# Mutating a nanobody against an L7Ae family protein

The surface this nanobody covers on its target, a ribosomal protein L7Ae family member from Candidatus Dojkabacteria, combines short stretches of strand and helix with loops and a segment near the C-terminus. It offers both hydrophobic and polar side chains.

Target: MSETKTKENNKHVPMRTCIVMHKKLPKSELLRIVKTEDGKVSVDLKGKLKGRGANIIPEVAVFEQAIKKGMFERALKLGHKFSPAEVESLKEEFLDALEERKFRPKNKPVSIRVDKEDLEKIQS

Starting nanobody: QVQLQESGGGLVQAGGSLRLSCAASGNISNIFFMGWYRQAPGKEREFVAGIFFTFLLYADSVKGRFTISRDNAKNTVYLQMNSLKPEDTAVYYCAAQDFVTKQSYWGQGTQVTVSS

The two are predicted to dock like this:
């Protein structure tokens, strides 16, 4: 993966929005969570699961925010809140997915544009 | 609370290089953005470069000339500024934002002056 490109990185690169950060990022940099046809919510590490999906930046803090604010329930249109058991199961899958990513060689960081409006609200 | 300690500014001739440092201390466990802004006289403060989680971010005006990096063990970000131009003259501010509270933190600023 290239950390810098001579062209805007949105050409021919699949982009998805992180539901927690509301940022459009390359699909390869996000982790997909899927509500499958049977209603189960699972991590879709290989992009093979069918169903309604939600993408997040693959970081524990982002996952925890999504759980705390009910963002998966809303994005996946679950119709109910997660039970504690469902949260624990999904968190276990999420952590396993992060661990699998650690076995890959480290790649260069990805350069992206950040929304200037979000960053310009920082006060001194 | 979070404290940001900047260093590395100064006077340099056009075409030269400088390296800025910003060390974060305090309650930094939810600091997932650290970066640099600059303000030239008579202009608004503008974004220069930053690290957001694992993503490196650059303003178009500095891309290819400036490189941001991080030392996680020291909670320090660095801005390597190469091929400096008089237009890069400004006070450079380190900034950080808490992901949970949205509280922003700023350094006191360091002067970078690029002479022709």
């Amino acid at each position: 993966m290239s950390e810098t490109k001579t062209k805007e990185n949105n050409k021919h690169v699949p982009m998805r929005t992180c539901i927690v950060m509301h940022k459009k990022l390359p699909k390869s940099e996000l982790l997909r969570i899927v509500k499958t046809e049977d209603g189960k919510v699972s991590v879709d590490l290989k992009g093979k699961l069918k169903g309604r999906g939600a993408n997040i930046i693959p970081e524990v803090a982002v996952f925890e925010q999504a759980i705390k604010k009910g963002m998966f329930e809303r994005a996946l249109k679950l119709g109910h809140k997660f039970s504690p058991a469902e949260v624990e199961s999904l968190k276990e899958e999420f952590l396993d997915a992060l661990e699998e990513r650690k076995f890959r060689p480290k790649n260069k960081p990805v350069s992206i544009r950040v929304d200037k409006e979000d960053l310009e609200k920082i006060q001194s | 609370q979070v404290q940001l300690q900047e260093s590395g500014g100064g006077l340099v001739q056009a075409g030269g290089s400088l390296r800025l440092s910003c060390a974060a201390s305090g309650n930094i466990s939810n600091i997932f953005f650290m970066g640099w802004y600059r303000q030239a006289p008579g202009k608004e403060r503008e974004f220069v470069a930053g690290i957001f989680f694992t993503f490196l971010l650059y303003a178009d005006s500095v891309k290819g000339r400036f490189t941001i990096s991080r030392d996680n063990a020291k909670n320090t970000v660095y801005l390597q500024m190469n091929s400096l131009k008089p237009e890069d003259t400004a006070v450079y501010y380190c900034a950080a934002q808490d992901f949970v509270t949205k509280q922003s933190y700023w350094g006191q600023g360091t002067q970078v002056t690029v002479s022709s």

Every structure and binding verdict here is a prediction from a modeled interface, not a measurement. Residues are numbered sequentially along each chain, not by an antibody scheme.

Each mutant is built on and compared with the template, the best design so far, and replaces it only by doing better. The first template is the starting nanobody, which the modeling cannot place reliably on the target.

## L56E/Y58L

Does L56E/Y58L disrupt association with the target? No, predicted association is about the same. CDR2 gains an acid and loses an aromatic ring, but the pose remains uncertain and the template stays.

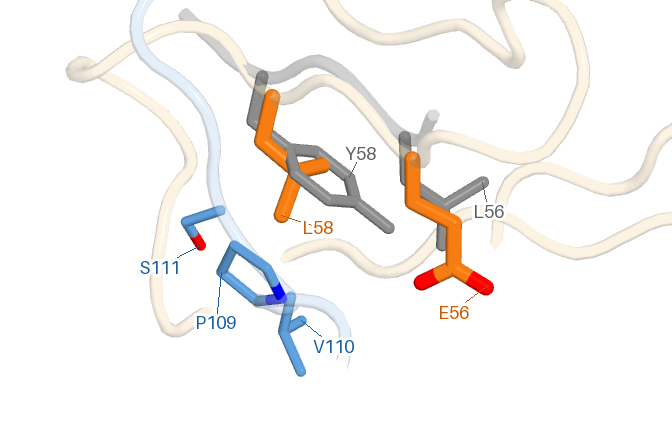
L56E/Y58L near target Pro109, Val110 and Ser111, with old side chains gray, new ones orange and target residues blue. In every panel, a dashed line is a polar contact in that particular model; the text follows the consensus of the predictions, so the two can differ.

## F53K/L56Y

Which way does F53K/L56Y move binding? Downward, the prediction says. CDR2 trades a ring for a positive charge at 53 and gains a ring at 56, with no dependable contacts to explain the decline.

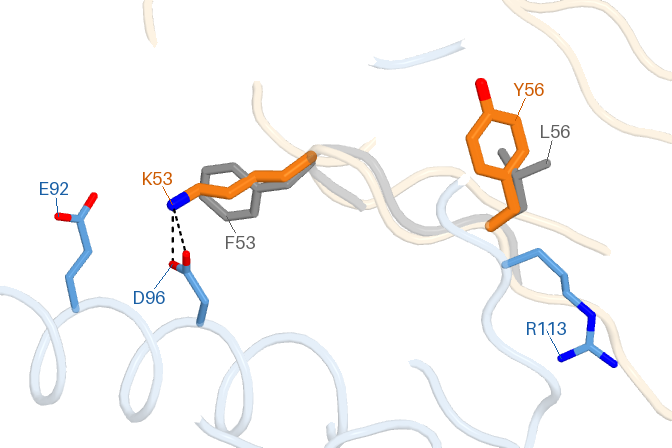
F53K/L56Y near target Glu92, Asp96 and Arg113, with the old binder laid onto the new pose.

## T54L/L56V

Would T54L/L56V make the complex more or less stable? Less stable, as modeled. CDR2 loses a hydroxyl at 54 and is shortened by a carbon at 56, and the nanobody still has no settled position.

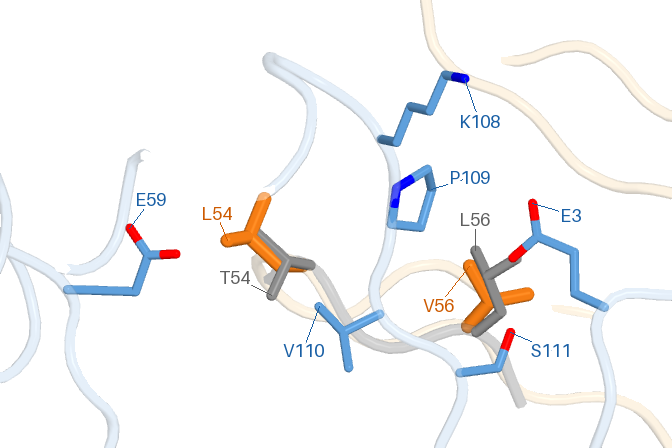
T54L/L56V near target Glu59 and Lys108 through Ser111.

## L56N/S104D

Is L56N/S104D worth keeping? No, predicted binding declines. A polar amide in CDR2 and an acid in CDR3 leave the placement unresolved, so the cause is unclear.

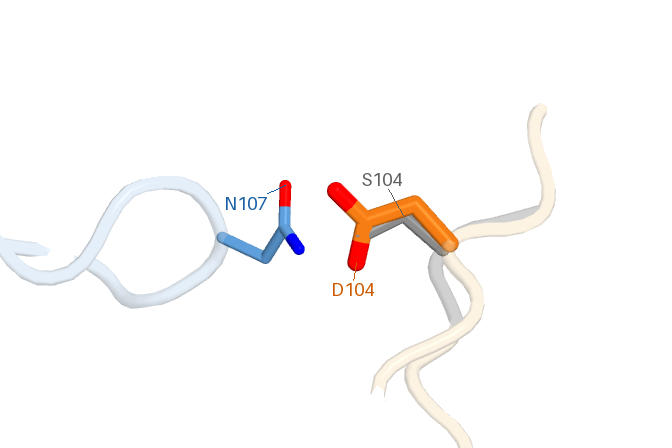
S104D near target Asn107, with the old binder laid onto the new pose.

## F99L/S104T

Is F99L/S104T beneficial for engaging the target? No, it is predicted to be detrimental. Both CDR3 changes are fairly conservative, and neither has trustworthy contacts to interpret.

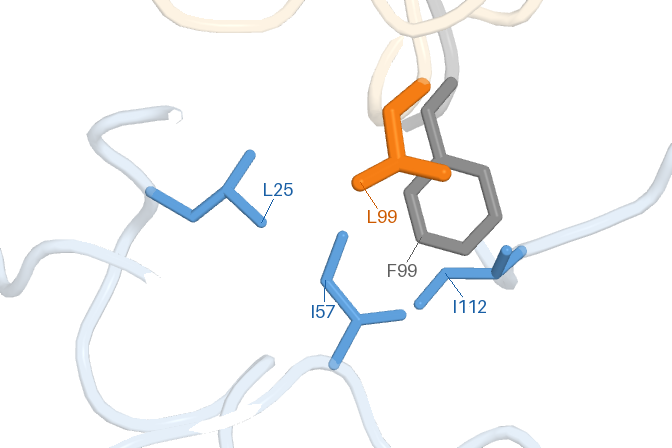
F99L near target Leu25, Ile57 and Ile112, with the old binder laid onto the new pose.

## F32L/F55Y

What does F32L/F55Y mean for binding? A predicted reduction. CDR1 loses a ring and CDR2 gains a hydroxyl, but the uncertain pose cannot tell us which matters.

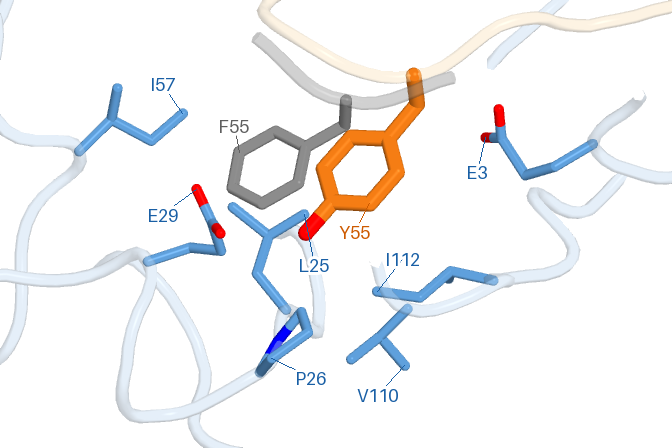
F55Y near target Leu25, Glu29, Val110 and Ile112.

## F53R/T54R

Does F53R/T54R disrupt association? Yes, according to the prediction. Adjacent arginines make CDR2 much more positive, without establishing a credible docking site.

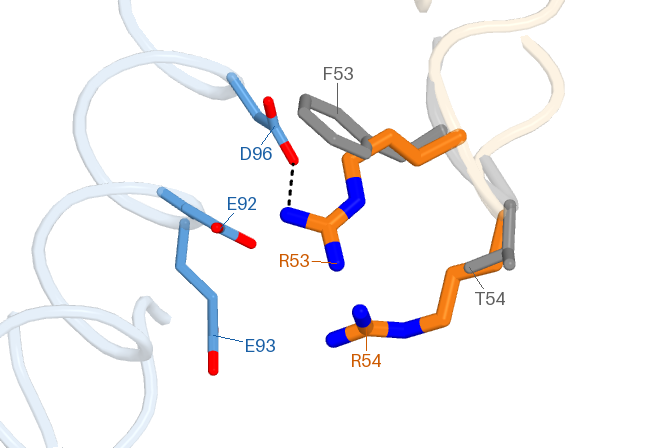
F53R/T54R near target Glu92, Glu93 and Asp96, with the old binder laid onto the new pose.

## L57D/F99L

In which direction does L57D/F99L shift binding? Computed binding deteriorates. A short acid replaces a CDR2 leucine and CDR3 loses a ring, again with no clear interface.

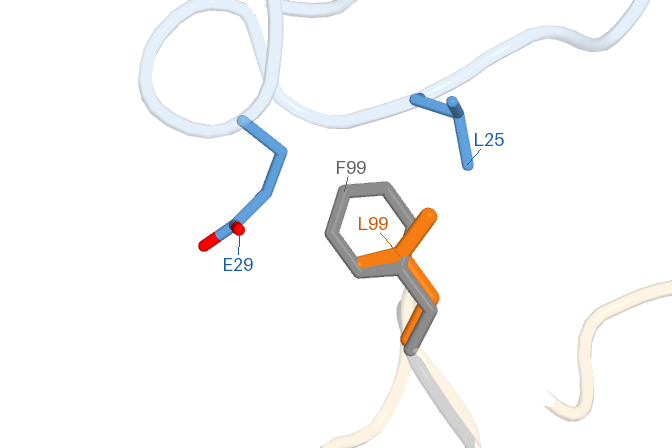
F99L near target Leu25 and Glu29, with the old binder laid onto the new pose.

## F53I/L57R

With F53I/L57R, is the complex more or less stable? It is expected to be less stable. CDR2 takes on a branched side chain and a positive charge, and their partners cannot be identified.

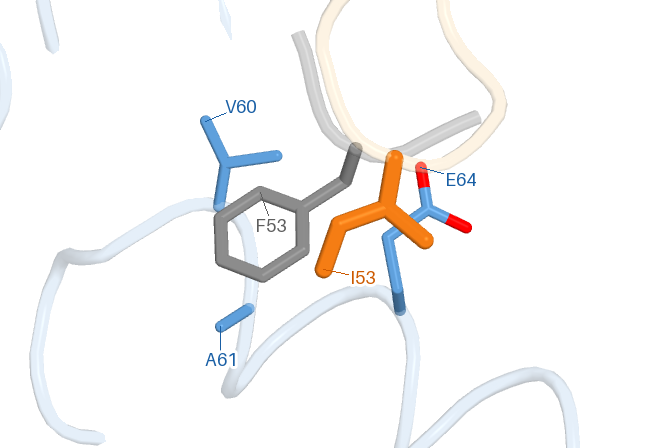
F53I near target Val60, Ala61 and Glu64, with the old binder laid onto the new pose.

## F53I/L56S

Does F53I/L56S deserve a place in the design? No, modeled binding falls. Both mutations remove hydrophobic bulk from CDR2, though without a firm pose that is only a possible cause. The starting nanobody remains the template.

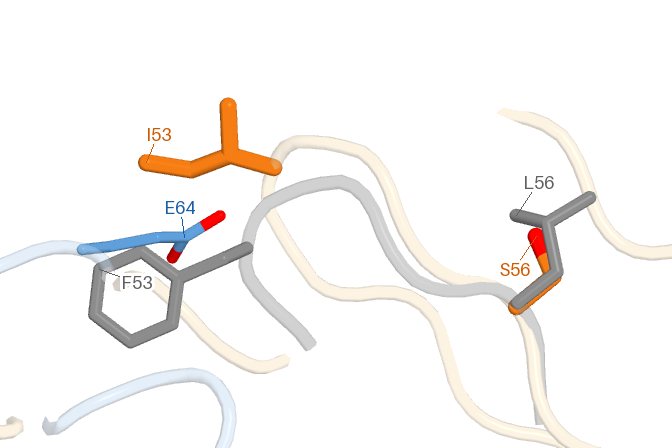
F53I/L56S near target Glu64, with the old binder laid onto the new pose.

## T54S/F99L

Does T54S/F99L help engage the target? Yes, it is predicted to be beneficial, and this mutant becomes the template.

A pose now emerges. Leu99 in CDR3 nestles against the target's Met21, Ala61 and Gln65, while Ser54 in CDR2 has no consistent partner. Leucine plausibly suits this partly hydrophobic spot, but F99L also appeared in two weaker mutants, so the gain belongs to the pair.

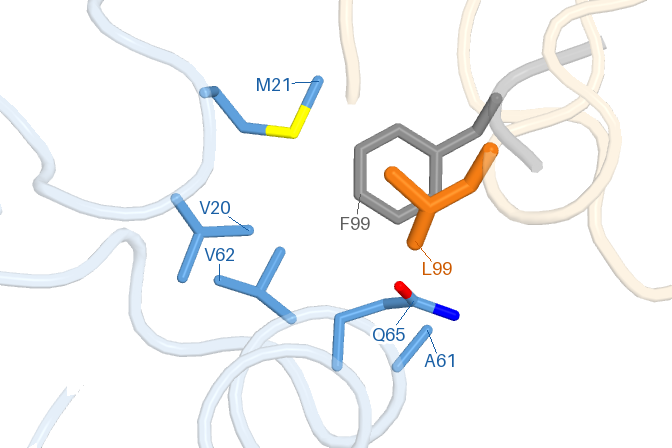
F99L near target Val20, Met21, Ala61, Val62 and Gln65.

## F55V/S104V

How does F55V/S104V affect binding? Predicted binding is greatly reduced, and the template stays.

In the template, Phe55 rests on the target's Leu25, Glu29, Val110 and Ile112, and Ser104 hydrogen-bonds to the backbone of target Ile122. The mutant has no reliable pose. Valine is probably too small to replace the ring, and it lacks serine's hydroxyl, so either loss could be responsible.

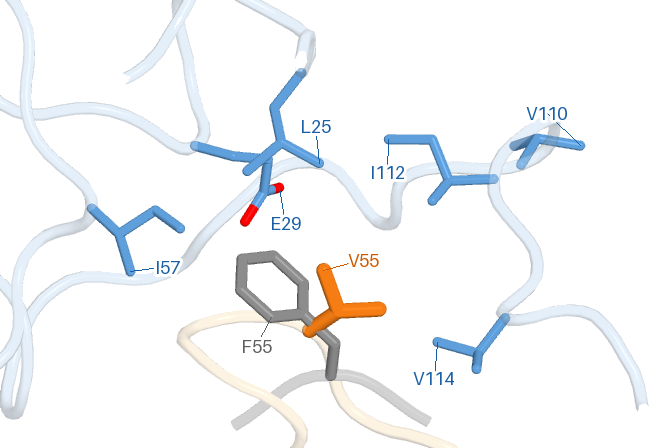
F55V near target Leu25, Glu29, Val110 and Ile112.

## F55Y/L57E

Does F55Y/L57E disrupt association? Yes, severely in the prediction, so it is set aside.

The template's Leu57 lies against target Ile112 and Val114, which Phe55 complements by also touching Ile112. With both positions made more polar, the pose becomes uncertain. Disturbing that hydrophobic patch from two positions may be costly, but the effects cannot be separated.

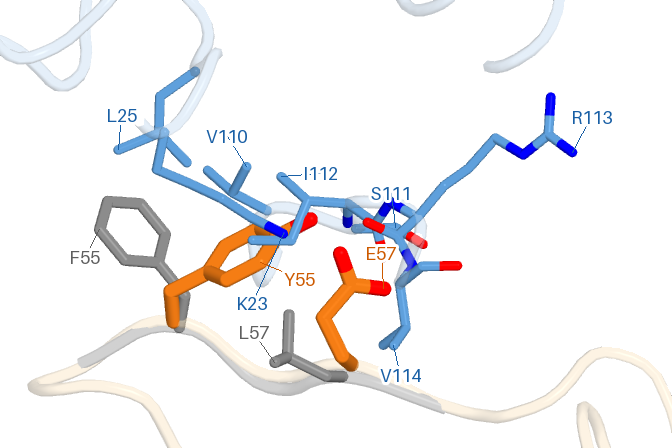
F55Y/L57E near target Lys23, Leu25, Ile112 and Val114, with the mutant laid onto the template's pose.

## F33E/F55Y

Which way does binding go with F33E/F55Y? Sharply upward in the prediction, making this the new template.

In CDR1, Phe33 leaned on target Ile122, whereas Glu33 forms a salt bridge with target Lys23. Tyr55 keeps its predecessor's packing against Leu25, Glu29 and Val110, gives up Ile112, and hydrogen-bonds to both the side chain and backbone of Glu29.

Other nanobody residues adjust. Phe32 switches from target Met21 to Ala61, Phe52 picks up Leu25, Phe53 leaves Ile57, and the Val100 backbone hydrogen-bonds to Gln65.

Both new side chains find complementary partners. Since F55Y featured in two earlier declines, its value may depend on Glu33, though no mutant tests either alone.

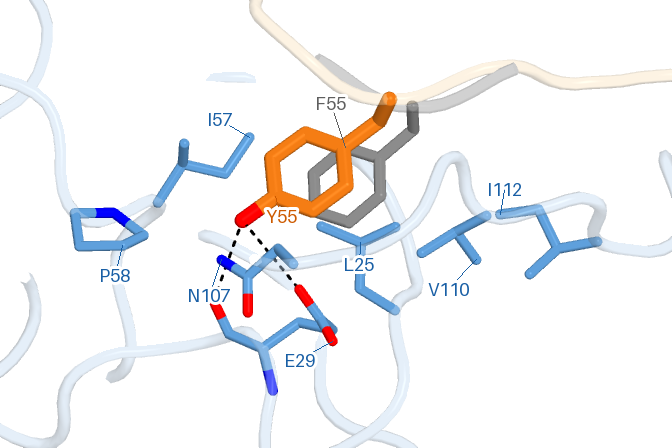
F55Y near target Leu25, Glu29, Val110 and Ile112.

## S54E/L57E

Would S54E/L57E leave the complex more or less stable? Far less stable, as computed, and neither mutation is kept.

The template's Ser54 only grazes target Pro109, while Leu57 covers Ile112 and Val114. The mutant cannot be placed with confidence. Two more acids in CDR2 may repel each other, or position 54 may not accommodate a larger, charged residue.

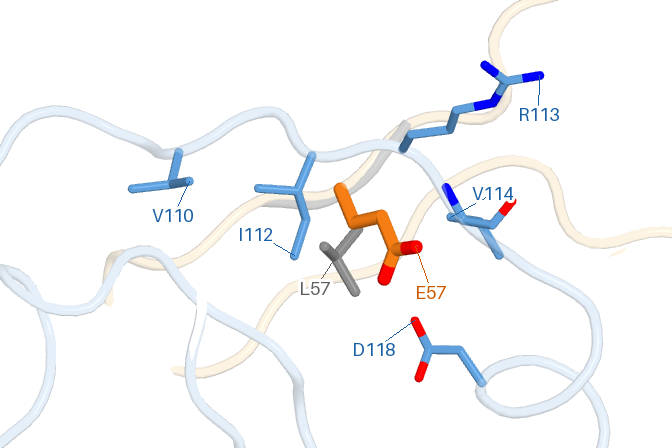
L57E near target Val110, Ile112, Arg113, Val114 and Asp118, with the mutant laid onto the template's pose.

## L57E/K102N

Is L57E/K102N worth adopting? Yes, predicted binding improves, and it becomes the template.

Glu57 retains leucine's contacts with target Ile112 and Val114, and now also lies against Lys23 and forms a salt bridge with it. Glutamate's carbon stem can pack while its tip pairs with a charge. In CDR3, Lys102 hydrogen-bonded to the backbone of target Val20, whereas Asn102 has no lasting contact.

The salt bridge is an appealing explanation, but L57E accompanied steep declines with other partners, and removing Lys102's charge may also contribute.

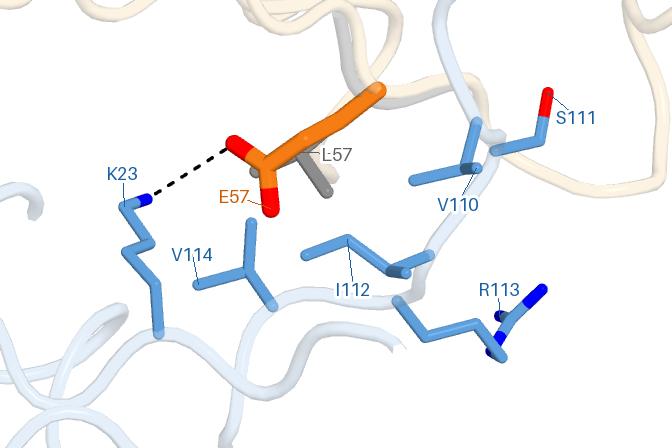
L57E near target Lys23, Ile112 and Val114.

## The resulting design

The best design overall carries F33E/T54S/F55Y/L57E/F99L/K102N. It is predicted to bind far better than the start, with moderate confidence in the interface.

Final nanobody: QVQLQESGGGLVQAGGSLRLSCAASGNISNIFEMGWYRQAPGKEREFVAGIFFSYLEYADSVKGRFTISRDNAKNTVYLQMNSLKPEDTAVYYCAAQDLVTNQSYWGQGTQVTVSS

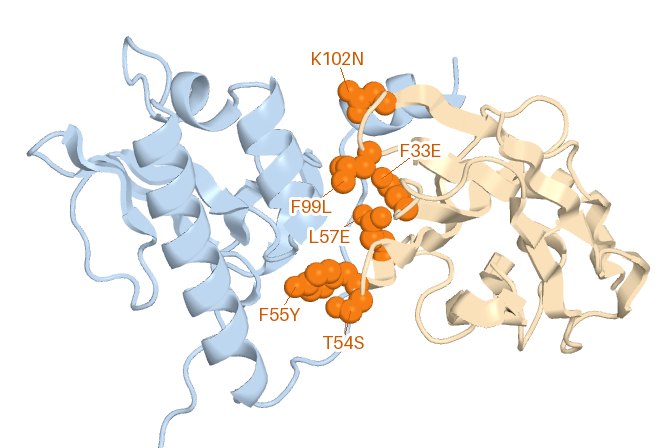
The final complex, with the target pale blue, the binder pale orange and side chains that differ from the start as orange spheres.

## What this target wants

The predictions favor hydrophobic packing supported by well-placed polar groups. The nanobody's Glu33 and Glu57 both pair with target Lys23. Position 55 suits an aromatic ring over Leu25, with tyrosine's hydroxyl available to Glu29. Leu99 supplies a hydrophobic contact at Ala61, and its backbone and that of Val100 hydrogen-bond to Gln65.

Unchanged nanobody residues provide much of the packing. Phe52 and Phe53 share target Met21, Phe32 meets Ala61, and Leu56 touches Pro109. Framework residues Tyr37, Phe47 and Trp106 cover the C-terminal helix at Leu119, Ile122 and Gln123.

The modeling argues for keeping position 54 small and being wary of replacing Phe53, adding positive charge to CDR2, or shrinking residue 55 while removing the hydroxyl at 104. These cautions all come from paired mutations. Context matters here, since F99L, F55Y and L57E each appear in both weaker and stronger predicted binders.